The target is a fibronectin type-III domain of human interleukin-27 receptor subunit alpha: APRSVAVSSIAGSTELLVTWQPGPGEPLEHVVDWARDGDPLEKLNWVRLPPGNLSALLPGNFTVGVPYRITVTAVSASGLASASSVWGFREELAPL

The starting binder is an antibody Fv: VH: QVQLVQSGAEVKKPGSSVKVSCKASGGTLDYYTISWVRQAPGQGLEYLGEVTPLYGYENYNKKFKGRVTITADKSTSTAYMELSSLRSEDTAVYYCARQRQGDYDGGGDDDYWGQGTMVTVSS VL: DVVMTQSPLSLPVTLGQPASISCRSSQSRLHRPEFSAINWFQQRPGQSPRRLIYKGSIRASGVPDRFSGSGSGTDFTLKISRVEAEDVGVYYCMQEFLRPRTFGQGTKLEIK

The site centers on the target's strand residues N45 to L49, including W46 and R48. Around them lie the helical L41 to K43, a patch at L57 and P59, and the acidic E29 and D33. Binder residues are marked HC (heavy chain) or LC (light chain), unmarked residues are the target's, and numbering is sequential along each chain. All structures and effects on binding here come from computational prediction, not from experiment.

Round 1 combines HC Y104N, LC R32Y and LC R99D, which our model estimates diminish binding. The mutations remove two positive charges and add a negative one, but neither this variant nor the start docks reliably, so contacts cannot explain the loss. The start remains the incumbent, the design on which new mutations are made.

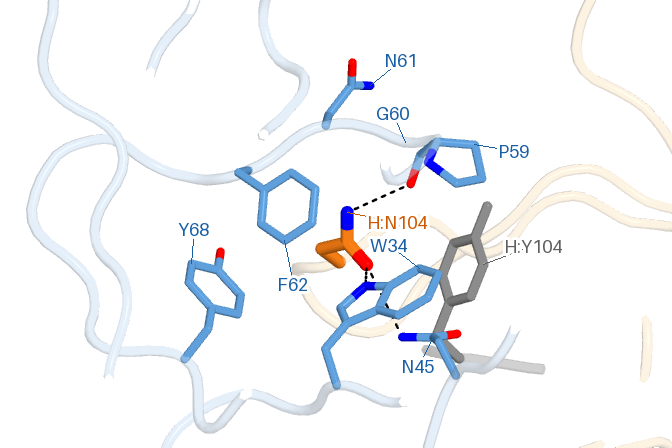
HC Y104N near W34, N45 and P59, with the old side chain gray, the new one orange and target residues blue. Here and below, any dashes link polar atoms that lie close in one sampled model; the description keeps to bonds found in a majority of the models.

In round 2, scoring places HC D105R, LC E96W and LC L98D about level with the incumbent. LC W96 rests against W46, while HC R105 grazes N45 and LC D98 grazes R48. The aromatic contact brings no clear net benefit, and the set is dropped.

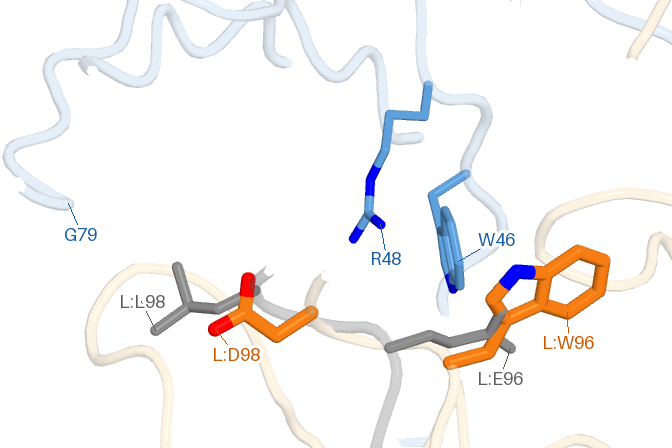
LC E96W and LC L98D beside W46 and R48.

For round 3's HC Y104H, HC D105H and LC R32L, predicted binding is steady. Trading a charge in each of CDR-H3 and CDR-L1 for a largely neutral residue leaves the docking uncertain, and the incumbent stays.

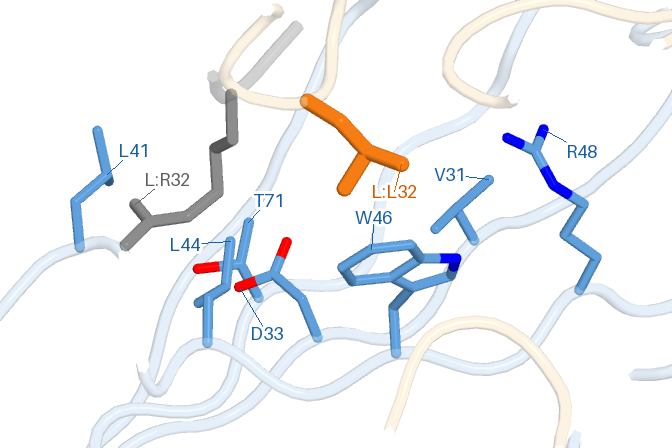
LC R32L near D33, L44 and W46.

Round 4 brings HC Y55L, HC Q101W and HC D105S, which the model expects to weaken binding. CDR-H2 loses a ring and CDR-H3 gains one, but no dependable arrangement emerges.

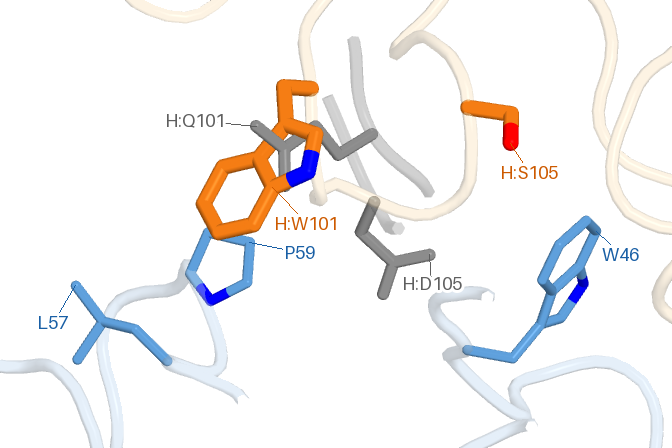
HC Q101W and HC D105S with W46, L57 and P59.

Round 5's HC Y57L, LC S36V and LC K55S score below the incumbent. Two hydroxyls give way to aliphatic groups and a lysine shrinks, in a complex too uncertain to interpret.

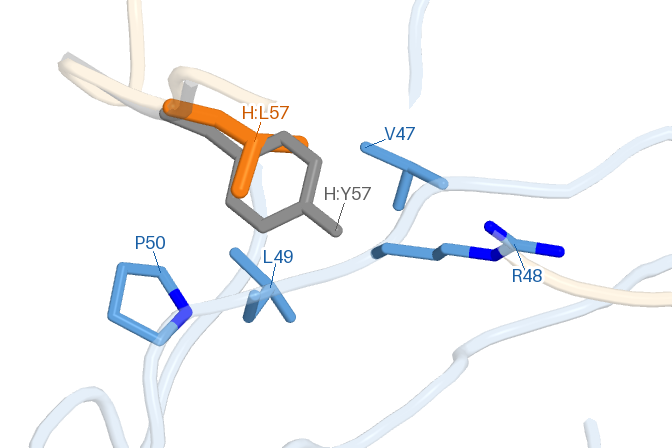
HC Y57L beside the target stretch from V47 to P50.

With HC Y57I, HC G102M and LC E96Q in round 6, computed binding is lower. Methionine adds bulk to CDR-H3 and glutamine removes a CDR-L3 charge, but their partners cannot be assigned.

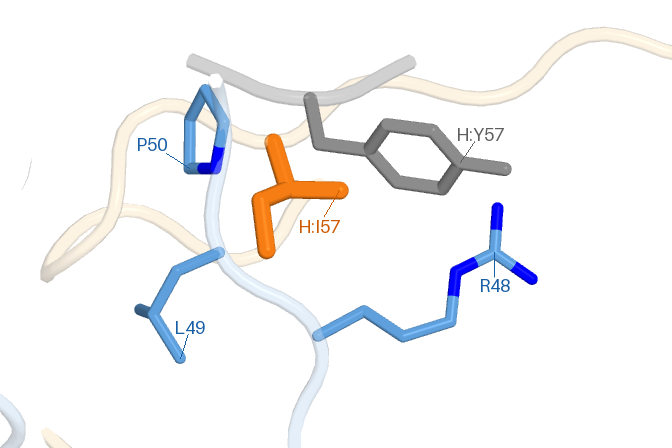
HC Y57I near R48, L49 and P50.

Round 7 tries HC Y55F, LC L30S and LC F35L, and the model estimates a drop in binding. CDR-H2 sheds a hydroxyl and CDR-L1 some hydrophobic surface, with the binder's placement still unresolved.

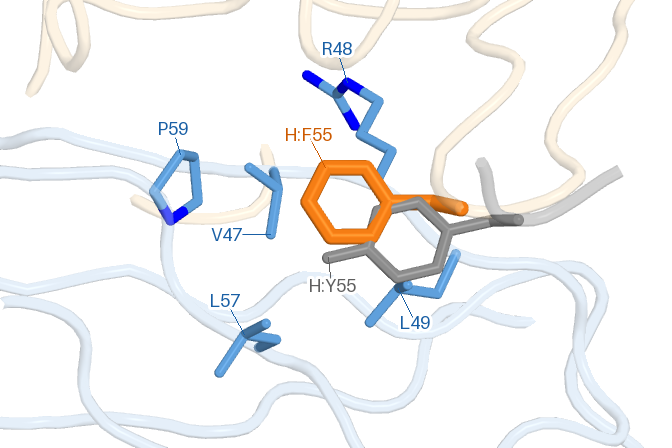
HC Y55F with V47, L49 and L57.

Scoring puts round 8's HC G102I, HC D103Y and LC P33L below the incumbent. These larger, more hydrophobic residues yield no trustworthy complex either.

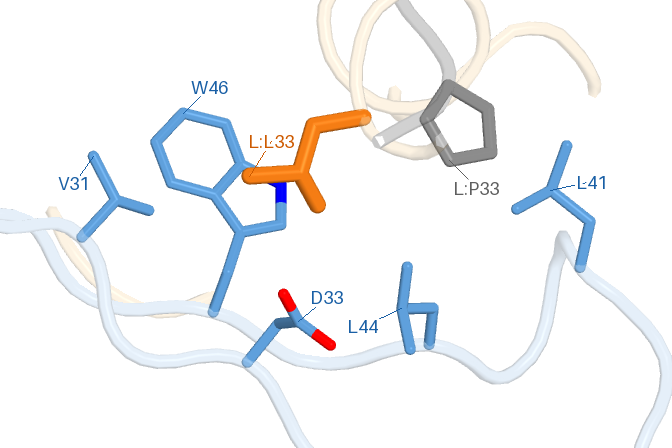
LC P33L near L41, L44 and W46.

For HC Y57I, LC S36R and LC F97D in round 9, expected binding is about unchanged. Two rings go and two charges arrive without settling the orientation, so the start is still the incumbent.

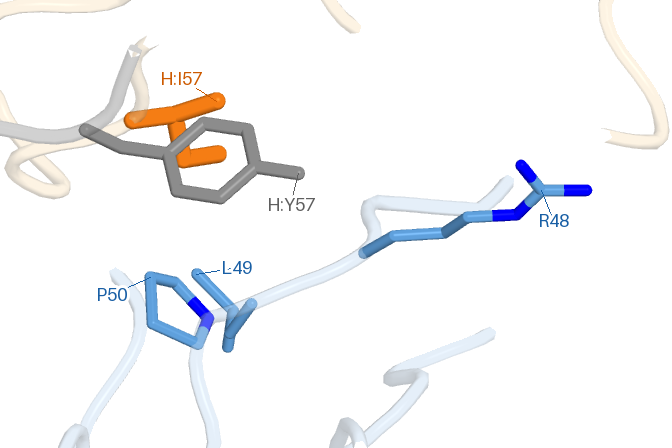
HC Y57I alongside R48, L49 and P50.

Round 10 introduces HC L54F, HC Q101I and HC G102V, which our model estimates boost binding greatly. The binder now has a defined position: HC F54 lies against L57, HC I101 against P59, and HC V102 against W34 and P59. Nonpolar side chains plausibly suit this hydrophobic patch, and replacing glycine may stiffen CDR-H3. Yet methionine and isoleucine at HC 102 were in losing sets, so hydrophobicity there is no guarantee. The three mutations share the credit and are carried forward.

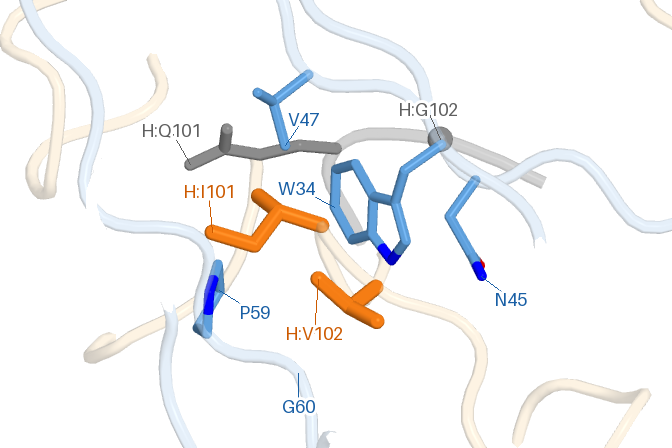
HC Q101I and HC G102V with W34, V47 and P59.

Round 11's HC Y55Q, HC Y104T and LC R99H score below the new incumbent. HC Q55 keeps tyrosine's hydrogen bond to the L57 backbone and its contacts with V47 and L49, but loses A56. HC Y104 lies over P59 and G60 and hydrogen-bonds to the P59 backbone, whereas the shorter threonine only brushes N45. LC H99 gives up arginine's salt bridge to E29. These losses apparently outweigh gains elsewhere, including a hydrogen bond from HC Y31 to E15.

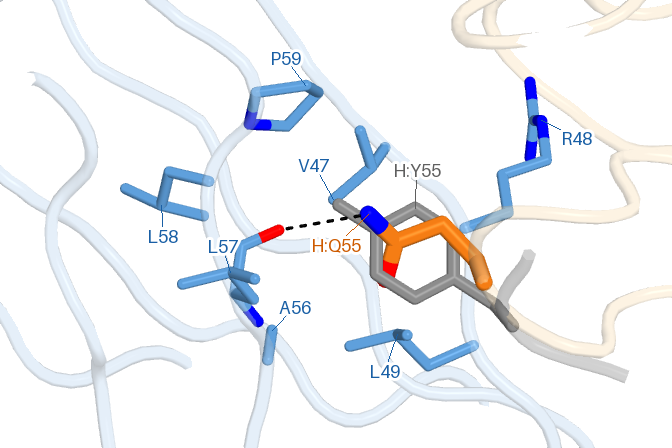
HC Y55Q beside V47, L49, A56 and L57.

For LC K55T, LC F97W and LC R99Q in round 12, predicted binding is higher. Where LC F97 hardly reaches R48, the larger tryptophan covers V31, W46 and T73, and its backbone hydrogen-bonds to R48. LC Q99 trades the E29 salt bridge for packing against R48, which may favor a neutral neighbor. LC T55 bonds to the E42 backbone, replacing lysine's contacts with the L44 backbone and W46. LC F35 also settles against L44 and W46, and LC R32 against T71. Better burial around W46 is a plausible cause, and this variant becomes the incumbent.

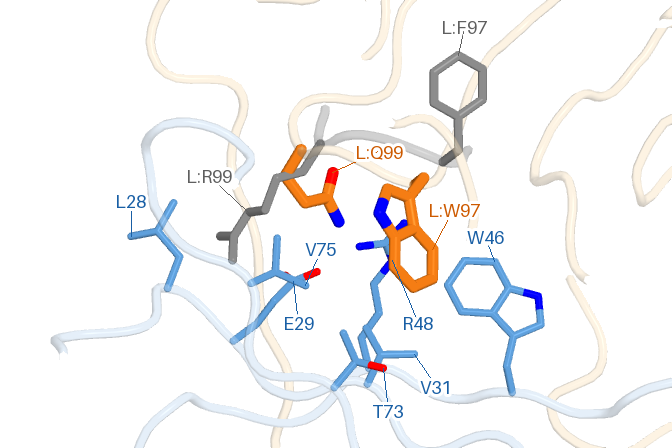
LC F97W and LC R99Q with E29, V31, W46, R48 and T73.

Round 13 tests LC R29H, LC I58K and LC E96Q, which the model predicts reduce binding. LC H29 loses a faint contact with S78 to L80, and LC K58 touches E42 as isoleucine does, without forming a salt bridge. LC Q96 stays on W46 but loses its backbone hydrogen bond to R48. LC Q99 also leaves R48, and LC T55 releases E42. A looser hold on R48 may explain the result, and the set is discarded.

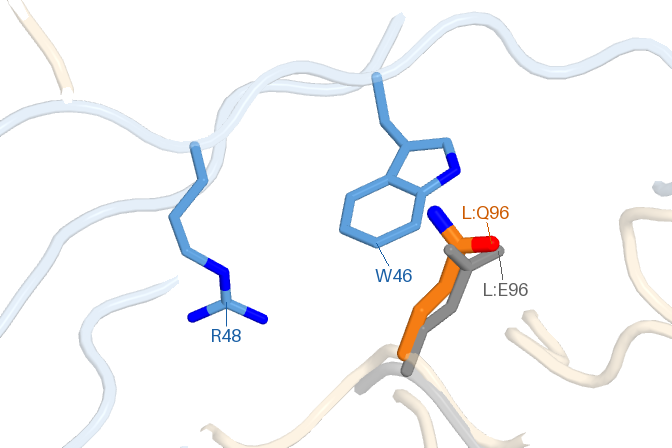
LC E96Q next to W46 and R48.

In round 14, scoring places HC G56W, HC Y57M and LC E96V far below the incumbent. HC Y57 hydrogen-bonds to E29 and spreads over E29, R48, L49 and P50. Methionine, lacking both ring and hydroxyl, keeps only P50. HC W56 finds no lasting partner where glycine skims P50, and neighboring HC Y55 loses A56. LC V96 preserves the W46 contact and the backbone bond to R48, so suspicion falls on the CDR-H2 pair, though neither is tested alone.

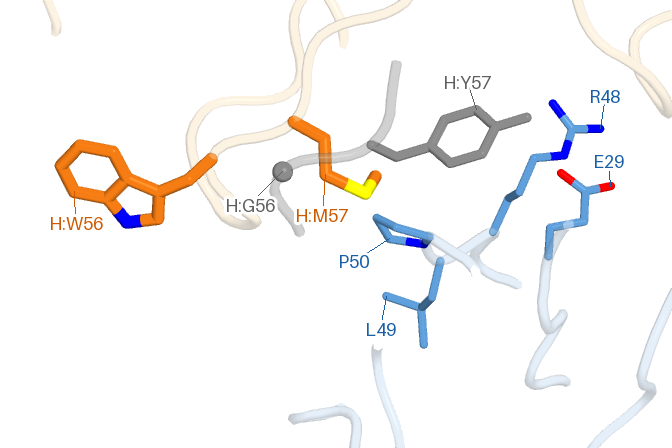
HC Y57M and HC G56W with E29, R48, L49 and P50.

With HC F54A, LC E34V and LC I38F in round 15, computed binding is higher. LC E34 touches L41, while valine reaches both L41 and L44, a plausible gain from matching leucines with a nonpolar partner. HC A54 surrenders phenylalanine's contacts with L57 and P59, but the HC Y55 backbone gains a hydrogen bond to N53, and LC H31 meets A81. LC 38 has no stable target contact before or after, so any effect is probably indirect. All three mutations are kept.

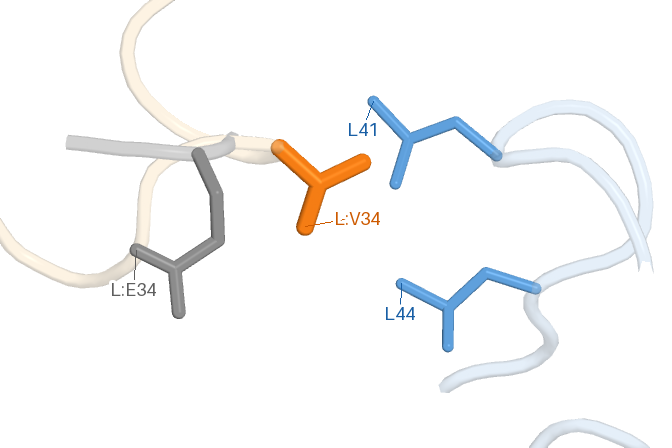
LC E34V beside L41 and L44.

Round 16 makes LC T55K, LC G56L and LC P100S, which our model estimates probably diminish binding. None of these positions holds the target steadily in the incumbent. The restored lysine regains the L44 backbone and W46, while the other two remain unengaged. The binder shifts, bringing LC R32 and LC P33 onto L44 but separating HC Y57 from P50, LC H31 from A81 and LC R32 from T71. That rearrangement may cancel the local gain, and the incumbent stands.

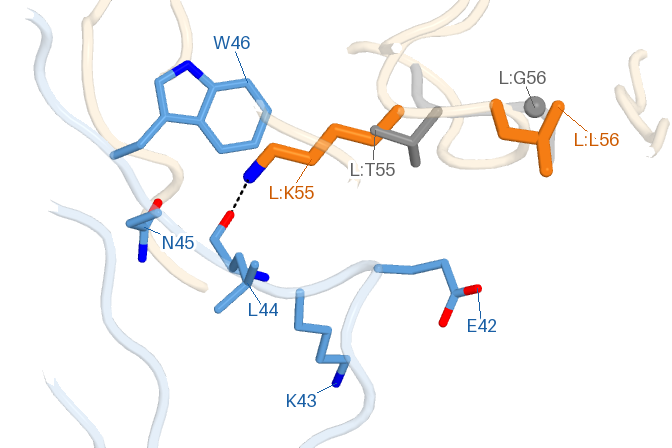
LC T55K and LC G56L near the target stretch from E42 to W46.

The best design overall is the round 15 variant, predicted to bind far better than the start: VH: QVQLVQSGAEVKKPGSSVKVSCKASGGTLDYYTISWVRQAPGQGLEYLGEVTPAYGYENYNKKFKGRVTITADKSTSTAYMELSSLRSEDTAVYYCARQRIVDYDGGGDDDYWGQGTMVTVSS VL: DVVMTQSPLSLPVTLGQPASISCRSSQSRLHRPVFSAFNWFQQRPGQSPRRLIYTGSIRASGVPDRFSGSGSGTDFTLKISRVEAEDVGVYYCMQEWLQPRTFGQGTKLEIK

It carries HC L54A, HC Q101I and HC G102V, with LC E34V, LC I38F, LC K55T, LC F97W and LC R99Q.

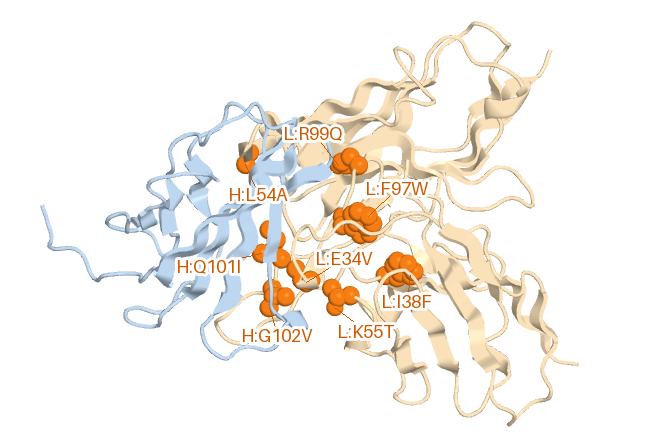
The final complex, with the target pale blue, the binder pale orange and side chains that differ from the start as orange spheres.

Against this target, the predictions favor tyrosines at HC 55 and HC 57, which together cover V47 to P50 and hydrogen-bond to the L57 backbone and E29, respectively. They favor enclosing W46 with an aromatic LC F35 alongside LC E96 and HC Q99. Branched nonpolar residues suit the helical region: LC V34 on L41 and L44, LC I58 on L41 and E42, and HC V102, which ends up against K43 with its backbone bonded to N45. Useful polar partners include LC R32, salt-bridged to D33, and HC R100, bonded to the E42 backbone.

R48 is held by a neutral LC Q99 and the backbones of LC E96 and LC W97, although that tryptophan's earlier ring contacts do not persist and LC R101 leaves a like charge nearby. Since mutations always come in groups, individual preferences remain inferences. With that caution, the predictions argue against removing the CDR-H2 tyrosines, crowding the glycine at HC 56, or loosening the contacts around R48.